# Side-chain replacements in a minibinder against SecB

The starting design is a 69-residue minibinder that sets a helix and three strands against its target, preprotein translocase subunit SecB from Caudoviricetes.

Target sequence: MTDNPYTSCDGLLDATELVDVRFYEVHALRDGTDGEPQWSIRVLTNQADTELQLRFRLELSGGGATYIADAAAVYVLNEAVEVPSDVVKEFAERVGIFAVFPYLRAALGNLANQLGLKRPVLPLLRRGMVRLTPDPSE

Starting design: SLELVEEFLRYVKENVERHGWNAYAYLEDKEDLELFLEELRKRNYKVEYFEEDGGRAWTVFVDNRRAER

In silico complex, binder last:
């Protein structure tokens, strides 16, 4: 079942190689935001030629500050073939986020340290929990 | 909610329109889904959505290619 590896997440995993984790933004502002940490992850993707980027923008507020860490997992495909949007979504949720999340966590820790604030603790990622909802307090 | 839509539209304008990214939003409220689709299509973005969690949630996908005008 591998005639066209780009029609499934497992096929895509076998047909790609992670070559970079590329940061787009690192930001912290000591703004006095109090309360329980609120956080969200937003996902952007891009395909150009043989490159597939899975970009995750983490925003977190609480503990005295607002933080942004924004980085992409950069994959190279074996061929310049357009991957369907639903396959890219599944790949981002099952593979890409786990490649990027340690880098995002480290960036937030470093930012909090530079501000002299307590390191924010991100919850454990669970299967299927890449959530793009900006505000769970709704 | 209207606030979520307005925030996402700004996000799409910056990342999709100006910088060529595809964007995703995860929604747990069907009224929000309908509002997102309406406002994105009104602005001629190419949009898809996918049902999640047995119909309890949806992912909205905005393509970096514009809808045919």
């Amino acid at each position: 079942m591998t005639d066209n590896p780009y029609t499934s997440c497992d096929g895509l995993l076998d047909a790609t190689e992670l070559v970079d984790v590329r940061f787009y933004e690192v930001h912290a502002l000591r703004d006095g935001t109090d309360g329980e940490p609120q956080w969200s992850i937003r996902v952007l993707t891009n395909q150009a030629d043989t490159e597939l980027q899975l970009r995750f923008r983490l925003e977190l507020s609480g503990g005295g500050a607002t933080y942004i860490a924004d980085a992409a997992a950069v994959y190279v495909l074996n061929e310049a073939v357009e991957v369907p949007s639903d396959v890219v979504k599944e790949f981002a949720e099952r593979v890409g986020i786990f490649a990027v999340f340690p880098y995002l966590r480290a960036a937030l820790g470093n930012l909090a340290n530079q501000l002299g604030l307590k390191r924010p603790v991100l919850p454990l990622l669970r299967r299927g929990m890449v959530r793009l909802t900006p505000d769970p307090s709704e | 909610s209207l606030e979520l839509v307005e925030e996402f539209l700004r996000y799409v304008k910056e990342n999709v329109e100006r910088h060529g990214w595809n964007a995703y939003a995860y929604l747990e409220d069907k009224e929000d889904l309908e509002l997102f689709l309406e406002e994105l299509r009104k602005r001629n973005y190419k949009v898809e959505y996918f049902e999640e969690d047995g119909g309890r949630a949806w992912t909205v996908f905005v393509d970096n290619r514009r809808a045919e005008r």

All structures and binding outcomes here are computed predictions, not measurements.

The binder's first helix lies over target R42 and L44, and the following loop places W21 against the target's sheet. Binder N22, in the first strand, pairs backbone to backbone with target T45. The other strands face the target helix bearing S85, D86 and K89.

## 1. Y to M at position 24

Binder Y24, in the first strand, rests against target V43, T45, K89 and L132. Should the binder carry methionine here, its predicted affinity holds steady, and the running best is unchanged. M24 keeps V43 and K89 in reach and forms a backbone hydrogen bond with V43, suggesting that the ring is dispensable.

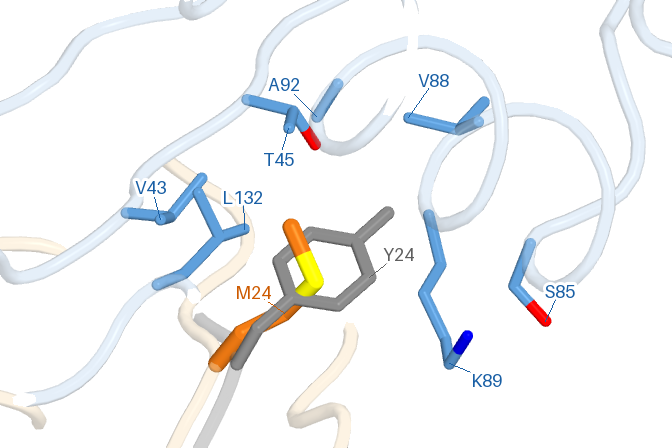
Y to M at position 24, with the old side chain gray, the new one orange, and target residues including V43, T45 and K89 blue. Each close-up shows one of several predicted models, with close polar atoms joined by dashes; only those that persist from model to model count as bonds in the text.

## 2. Y to R at position 11

Binder Y11, on the first helix, leans on target R42 and L44. Arginine yields a binder predicted to grip less firmly than the running best, and it is dropped. Salt bridges form from R11 to target E59 and from binder D53 to target R131. These are probably outweighed by the loss of the L44 contact and the placing of a positive charge beside R42.

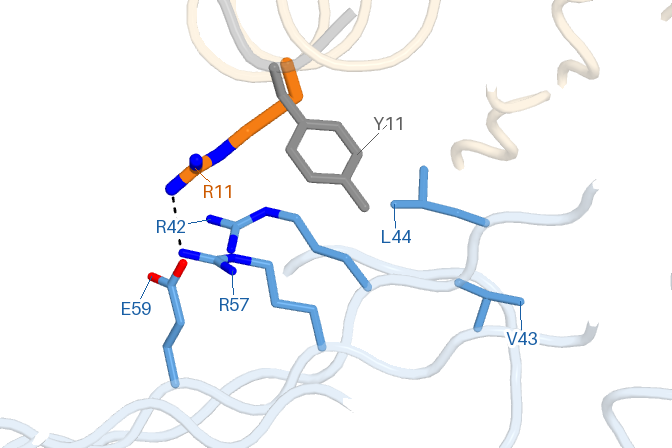
Y to R at position 11, with target R42, L44 and E59.

## 3. A to K at position 25 and L to P at position 27

In the binder's first strand, A25 grazes target L132 and L27 grazes target T133. Should both replacements be adopted, the target is expected to be held far more weakly, so neither is kept. No reliable binding arrangement emerges. Proline may disrupt the strand, or lysine may not fit, but their effects cannot be separated.

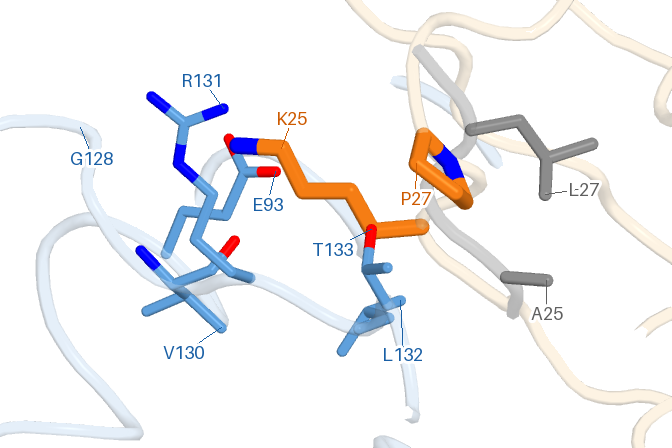
A to K at position 25 and L to P at position 27, overlaid on the earlier pose near target L132 and T133.

## 4. W to N at position 21

Binder W21 lies across target Y24, L44, T45, N46, Q53 and R55. Once asparagine takes its place, the binder is predicted to bind far more loosely, and tryptophan stays. The variant cannot be placed with confidence, plausibly because a small polar group cannot cover this broad patch.

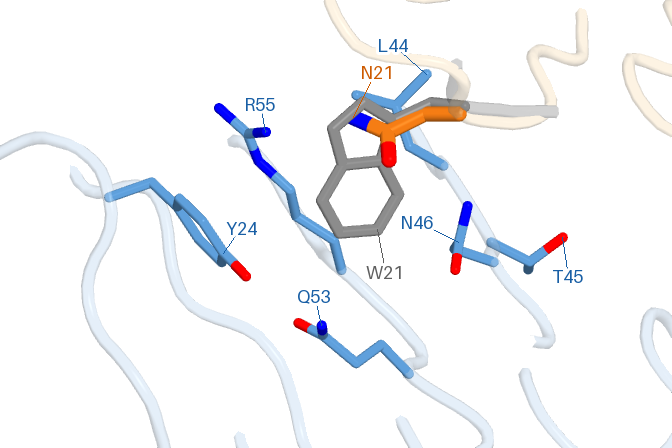
W to N at position 21, overlaid on the earlier pose near target Y24, L44 and R55.

## 5. Y to F at position 11

This replacement removes the hydroxyl from the binder ring that touches target R42 and L44. Once it is introduced, the design becomes a tighter binder in the prediction, and it is the new running best. F11 keeps both contacts, so the site may prefer a wholly nonpolar ring. Binder D53 also gains a salt bridge to target R131, although the weaker R11 variant has that too.

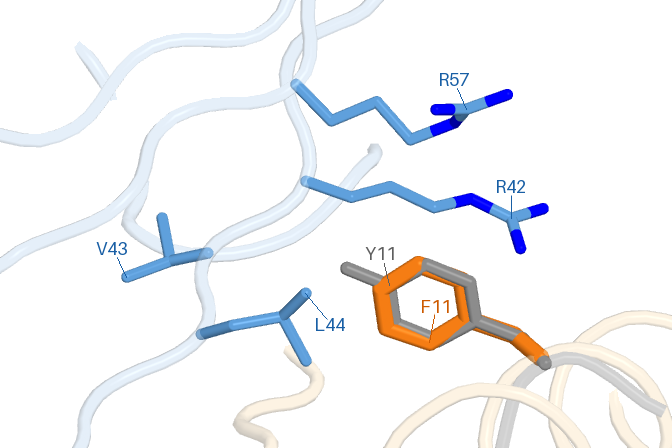
Y to F at position 11, with target R42, L44 and R57.

## 6. N to K at position 64

Binder N64, in a loop, only brushes target N46. Should the binder carry lysine here, its computed affinity rises, and K64 joins F11 in the running best. Lysine hydrogen-bonds to N46 and the backbone of target Q47, probably thanks to its longer reach. Binder N22 also adds a hydrogen bond to target T45.

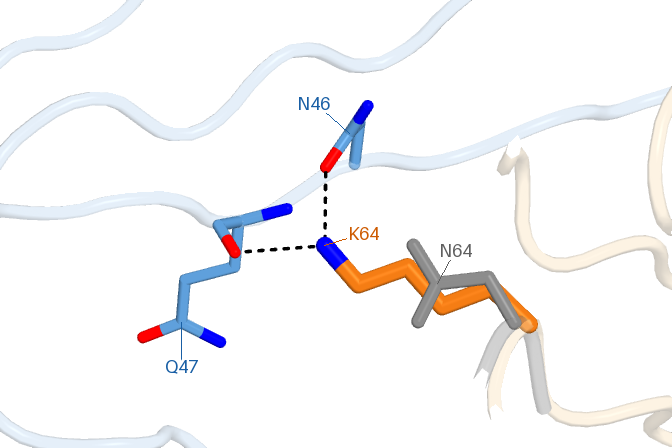
N to K at position 64, with target N46 and Q47.

## 7. F to I at position 11

Binder F11 covers target R42 and L44. Isoleucine yields a binder modelled to grip far less firmly than the running best, so phenylalanine remains. I11 touches R42 but loses L44. Hydrophobicity alone seems insufficient without a ring to span both residues.

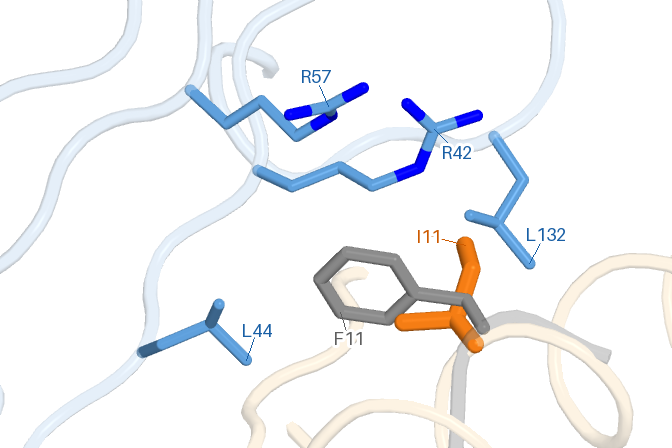
F to I at position 11, with target R42 and L44.

## 8. D to E at position 53

In the current running best, binder loop residue D53 has no stable contact with the target. Should glutamate be adopted, the target is predicted to be held about equally tightly, and aspartate stays. E53 forms a salt bridge with target R131, but competition from water may leave little net gain.

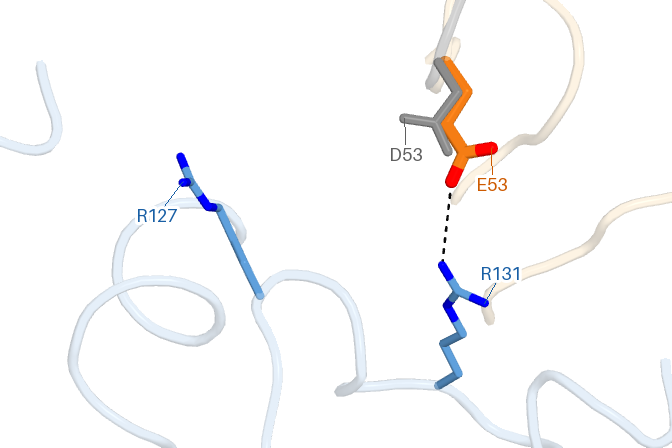
D to E at position 53, with target R127 and R131.

## 9. E to D at position 17

Binder E17, on the first helix, makes no lasting contact with the target. Once aspartate is in place, the binder is expected to bind much as before, and the running best stands. D17 also lacks a partner, which likely explains why shortening the side chain matters little.

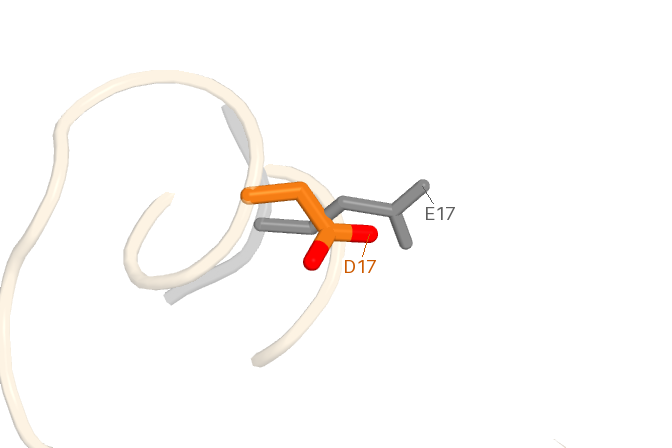
E to D at position 17, with no target residue near enough to draw.

## 10. E to R at position 28

Binder loop residue E28 pairs with target R131 in the starting design, but now sits near the like-charged target E138. Once arginine is introduced, the binder becomes neither tighter nor weaker in the prediction, so glutamate remains. R28 merely skims target R131 and D135, while binder N22 settles against target T45. Charge appears unimportant at this position.

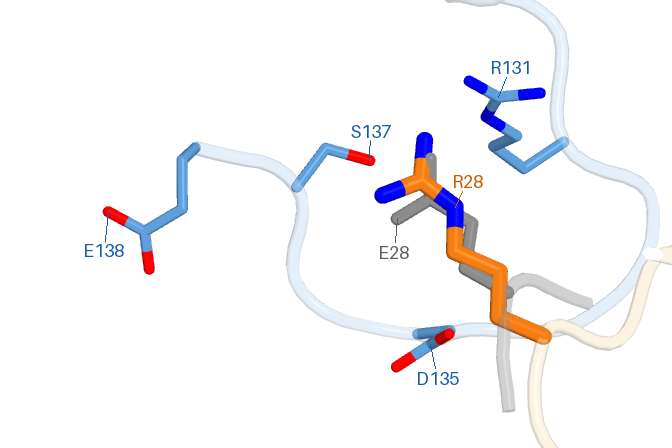
E to R at position 28, with target R131, D135 and E138.

## 11. W to T at position 21

Binder W21 spreads over the target patch around L44, Q53 and R55. Should the binder carry threonine here, its predicted affinity falls sharply, and the replacement is discarded. As with asparagine, no dependable pose is found, again suggesting a need for a large, flat side chain.

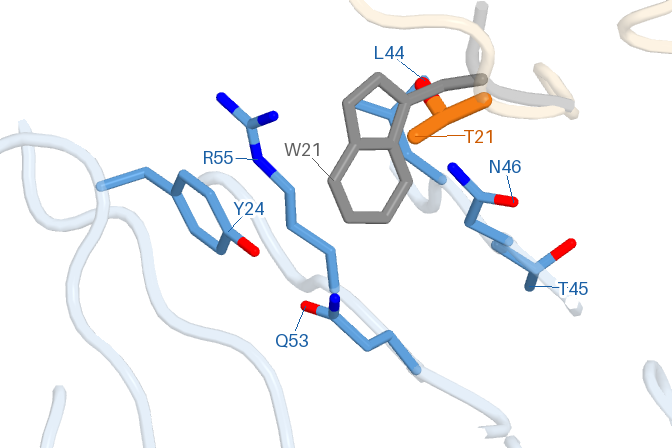
W to T at position 21, overlaid on the earlier pose near target L44, Q53 and R55.

## 12. W to Y at position 21 and E to R at position 52

Binder W21 covers the patch that includes target Y24, while E52, in the binder's second strand, forms a salt bridge with target K89 close to target E93. The two replacements yield a binder predicted to grip far less firmly than the running best, and neither is kept.

Y21 retains most of the patch and hydrogen-bonds to target Q53 and R55, but loses target Y24. R52 trades K89 for target D135 and lies against the like-charged target R131. Binder G20 loses its backbone hydrogen bond to target N46, while binder Y24 gains a hydrogen bond to target T45. Either replacement, or both, could cause the decline.

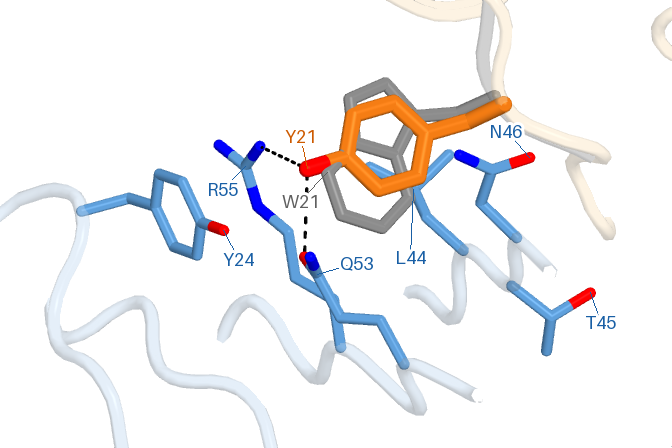
W to Y at position 21, with target Y24, Q53 and R55.

## 13. W to V at position 21 and Y to E at position 24

Binder W21 sits on the target's sheet, and binder Y24 touches target V43, T45 and K89 and hydrogen-bonds to the backbones of V43 and S85. Once both replacements are made, the binder is computed to bind far more loosely, and the variant is set aside. It has no trustworthy pose. Losing tryptophan could suffice, judging from earlier variants, so the effect of E24 is unknown.

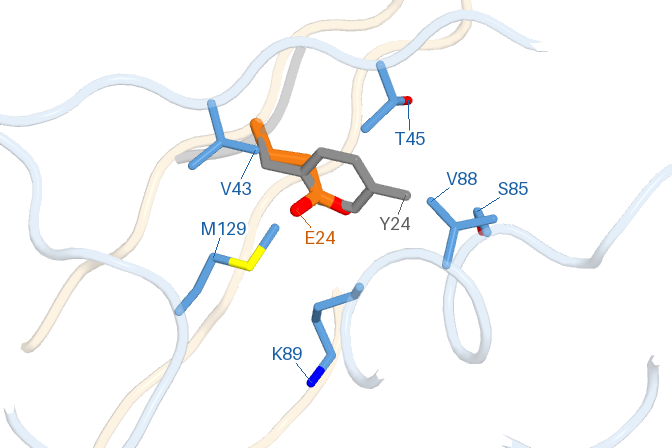
Y to E at position 24, overlaid on the earlier pose near target V43, T45 and K89.

## 14. F to Y at position 8 and A to F at position 23

Binder F8, on the first helix, scarcely reaches target R42, and A23, in the first strand, only brushes target V43 and L44. Should both replacements be adopted, the target is predicted to be held more tightly, and both enter the running best.

Y8 now rests on R42, and F23 on R42 and L44. Binder F11, N22 and Y26 gain contacts with target R57, T45 and T133, respectively. Fuller aromatic coverage of R42 and L44 is a likely reason, though neither replacement can be credited alone.

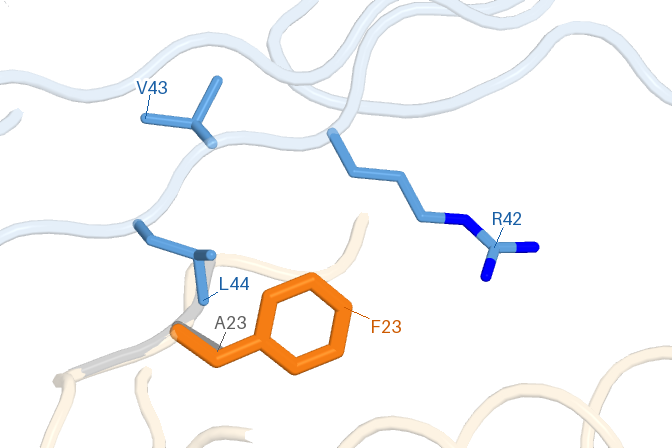
A to F at position 23, with target R42, V43 and L44.

## 15. E to Q at position 28 and F to L at position 61

Binder E28 now has no consistent partner, and F61, in the third strand, lies against target S85. Once these replacements are introduced, the modelled binder becomes neither tighter nor weaker, and the running best stands. Q28 grazes target L132 and D135, and L61 hardly meets S85. Binder N22 and Y24 lose packing against target T45 and V43, respectively. These contacts apparently contribute little.

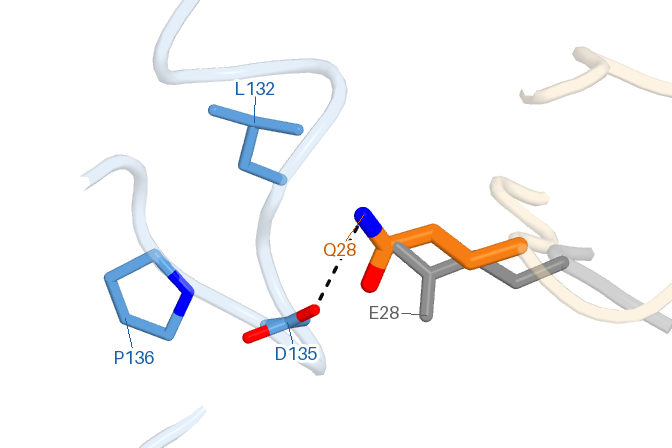
E to Q at position 28, with target L132, D135 and P136.

## 16. Y to F at position 24

Binder Y24 touches target V43, T45 and K89 and hydrogen-bonds to the backbone of target S85. Should the binder carry phenylalanine here, its expected affinity holds steady, so tyrosine stays. F24 loses the S85 bond but keeps the other contacts, including backbone pairing with V43, and adds target V88. As with methionine, the hydroxyl seems unnecessary.

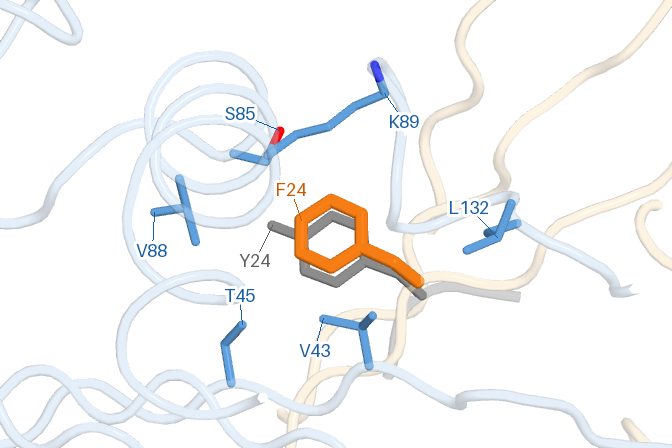
Y to F at position 24, with target V43, S85, V88 and K89.

## 17. N to H at position 22

Binder N22 lies against target T45, hydrogen-bonding through both backbone and side chain. Histidine yields a binder predicted to grip about as firmly as the running best, and it is not carried forward. H22 keeps only the backbone pairing. Binder Y26 shifts from target T133 to V130, and binder K64 loses its bond to target Q47. The backbone probably matters more than the side chain at position 22.

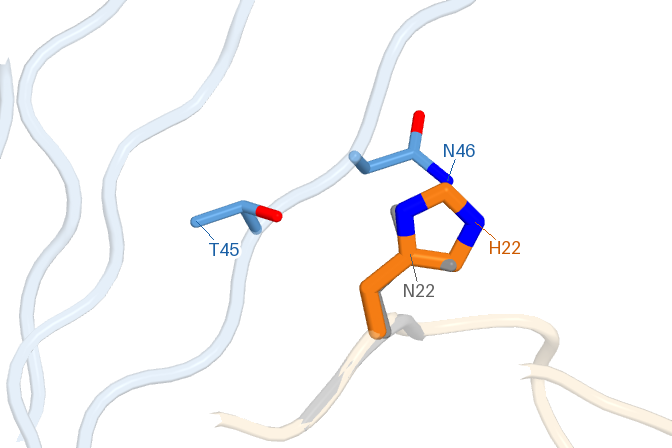
N to H at position 22, with target T45 and N46.

## What the target wants from a binder

The overall best is variant 14, predicted to bind far more tightly than the starting design. It carries F to Y at position 8, Y to F at position 11, A to F at position 23 and N to K at position 64.

Final design: SLELVEEYLRFVKENVERHGWNFYAYLEDKEDLELFLEELRKRNYKVEYFEEDGGRAWTVFVDKRRAER

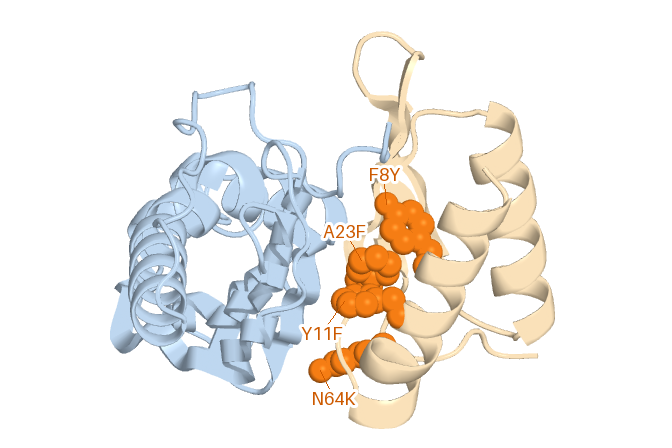
The final complex, with the target pale blue, the binder pale orange, and side chains that differ from the start as orange spheres.

The predictions favor aromatic coverage of the target's sheet around R42 and L44. On the binder, this means tryptophan at 21, phenylalanine at 11, and tyrosine at 8 together with phenylalanine at 23. They also favor lysine at 64, a long hydrogen-bond donor that reaches target N46 and Q47.

Binder positions 22 and 24 pair with the target's backbone and allow some variety: asparagine or histidine at 22, and a sizeable, largely nonpolar side chain at 24. The replacements tried at 17, 28 and 53 make little predicted difference.

The predictions argue against a small side chain at binder position 21, against arginine or isoleucine at 11, and against combining lysine at 25 with proline at 27, or tyrosine at 21 with arginine at 52.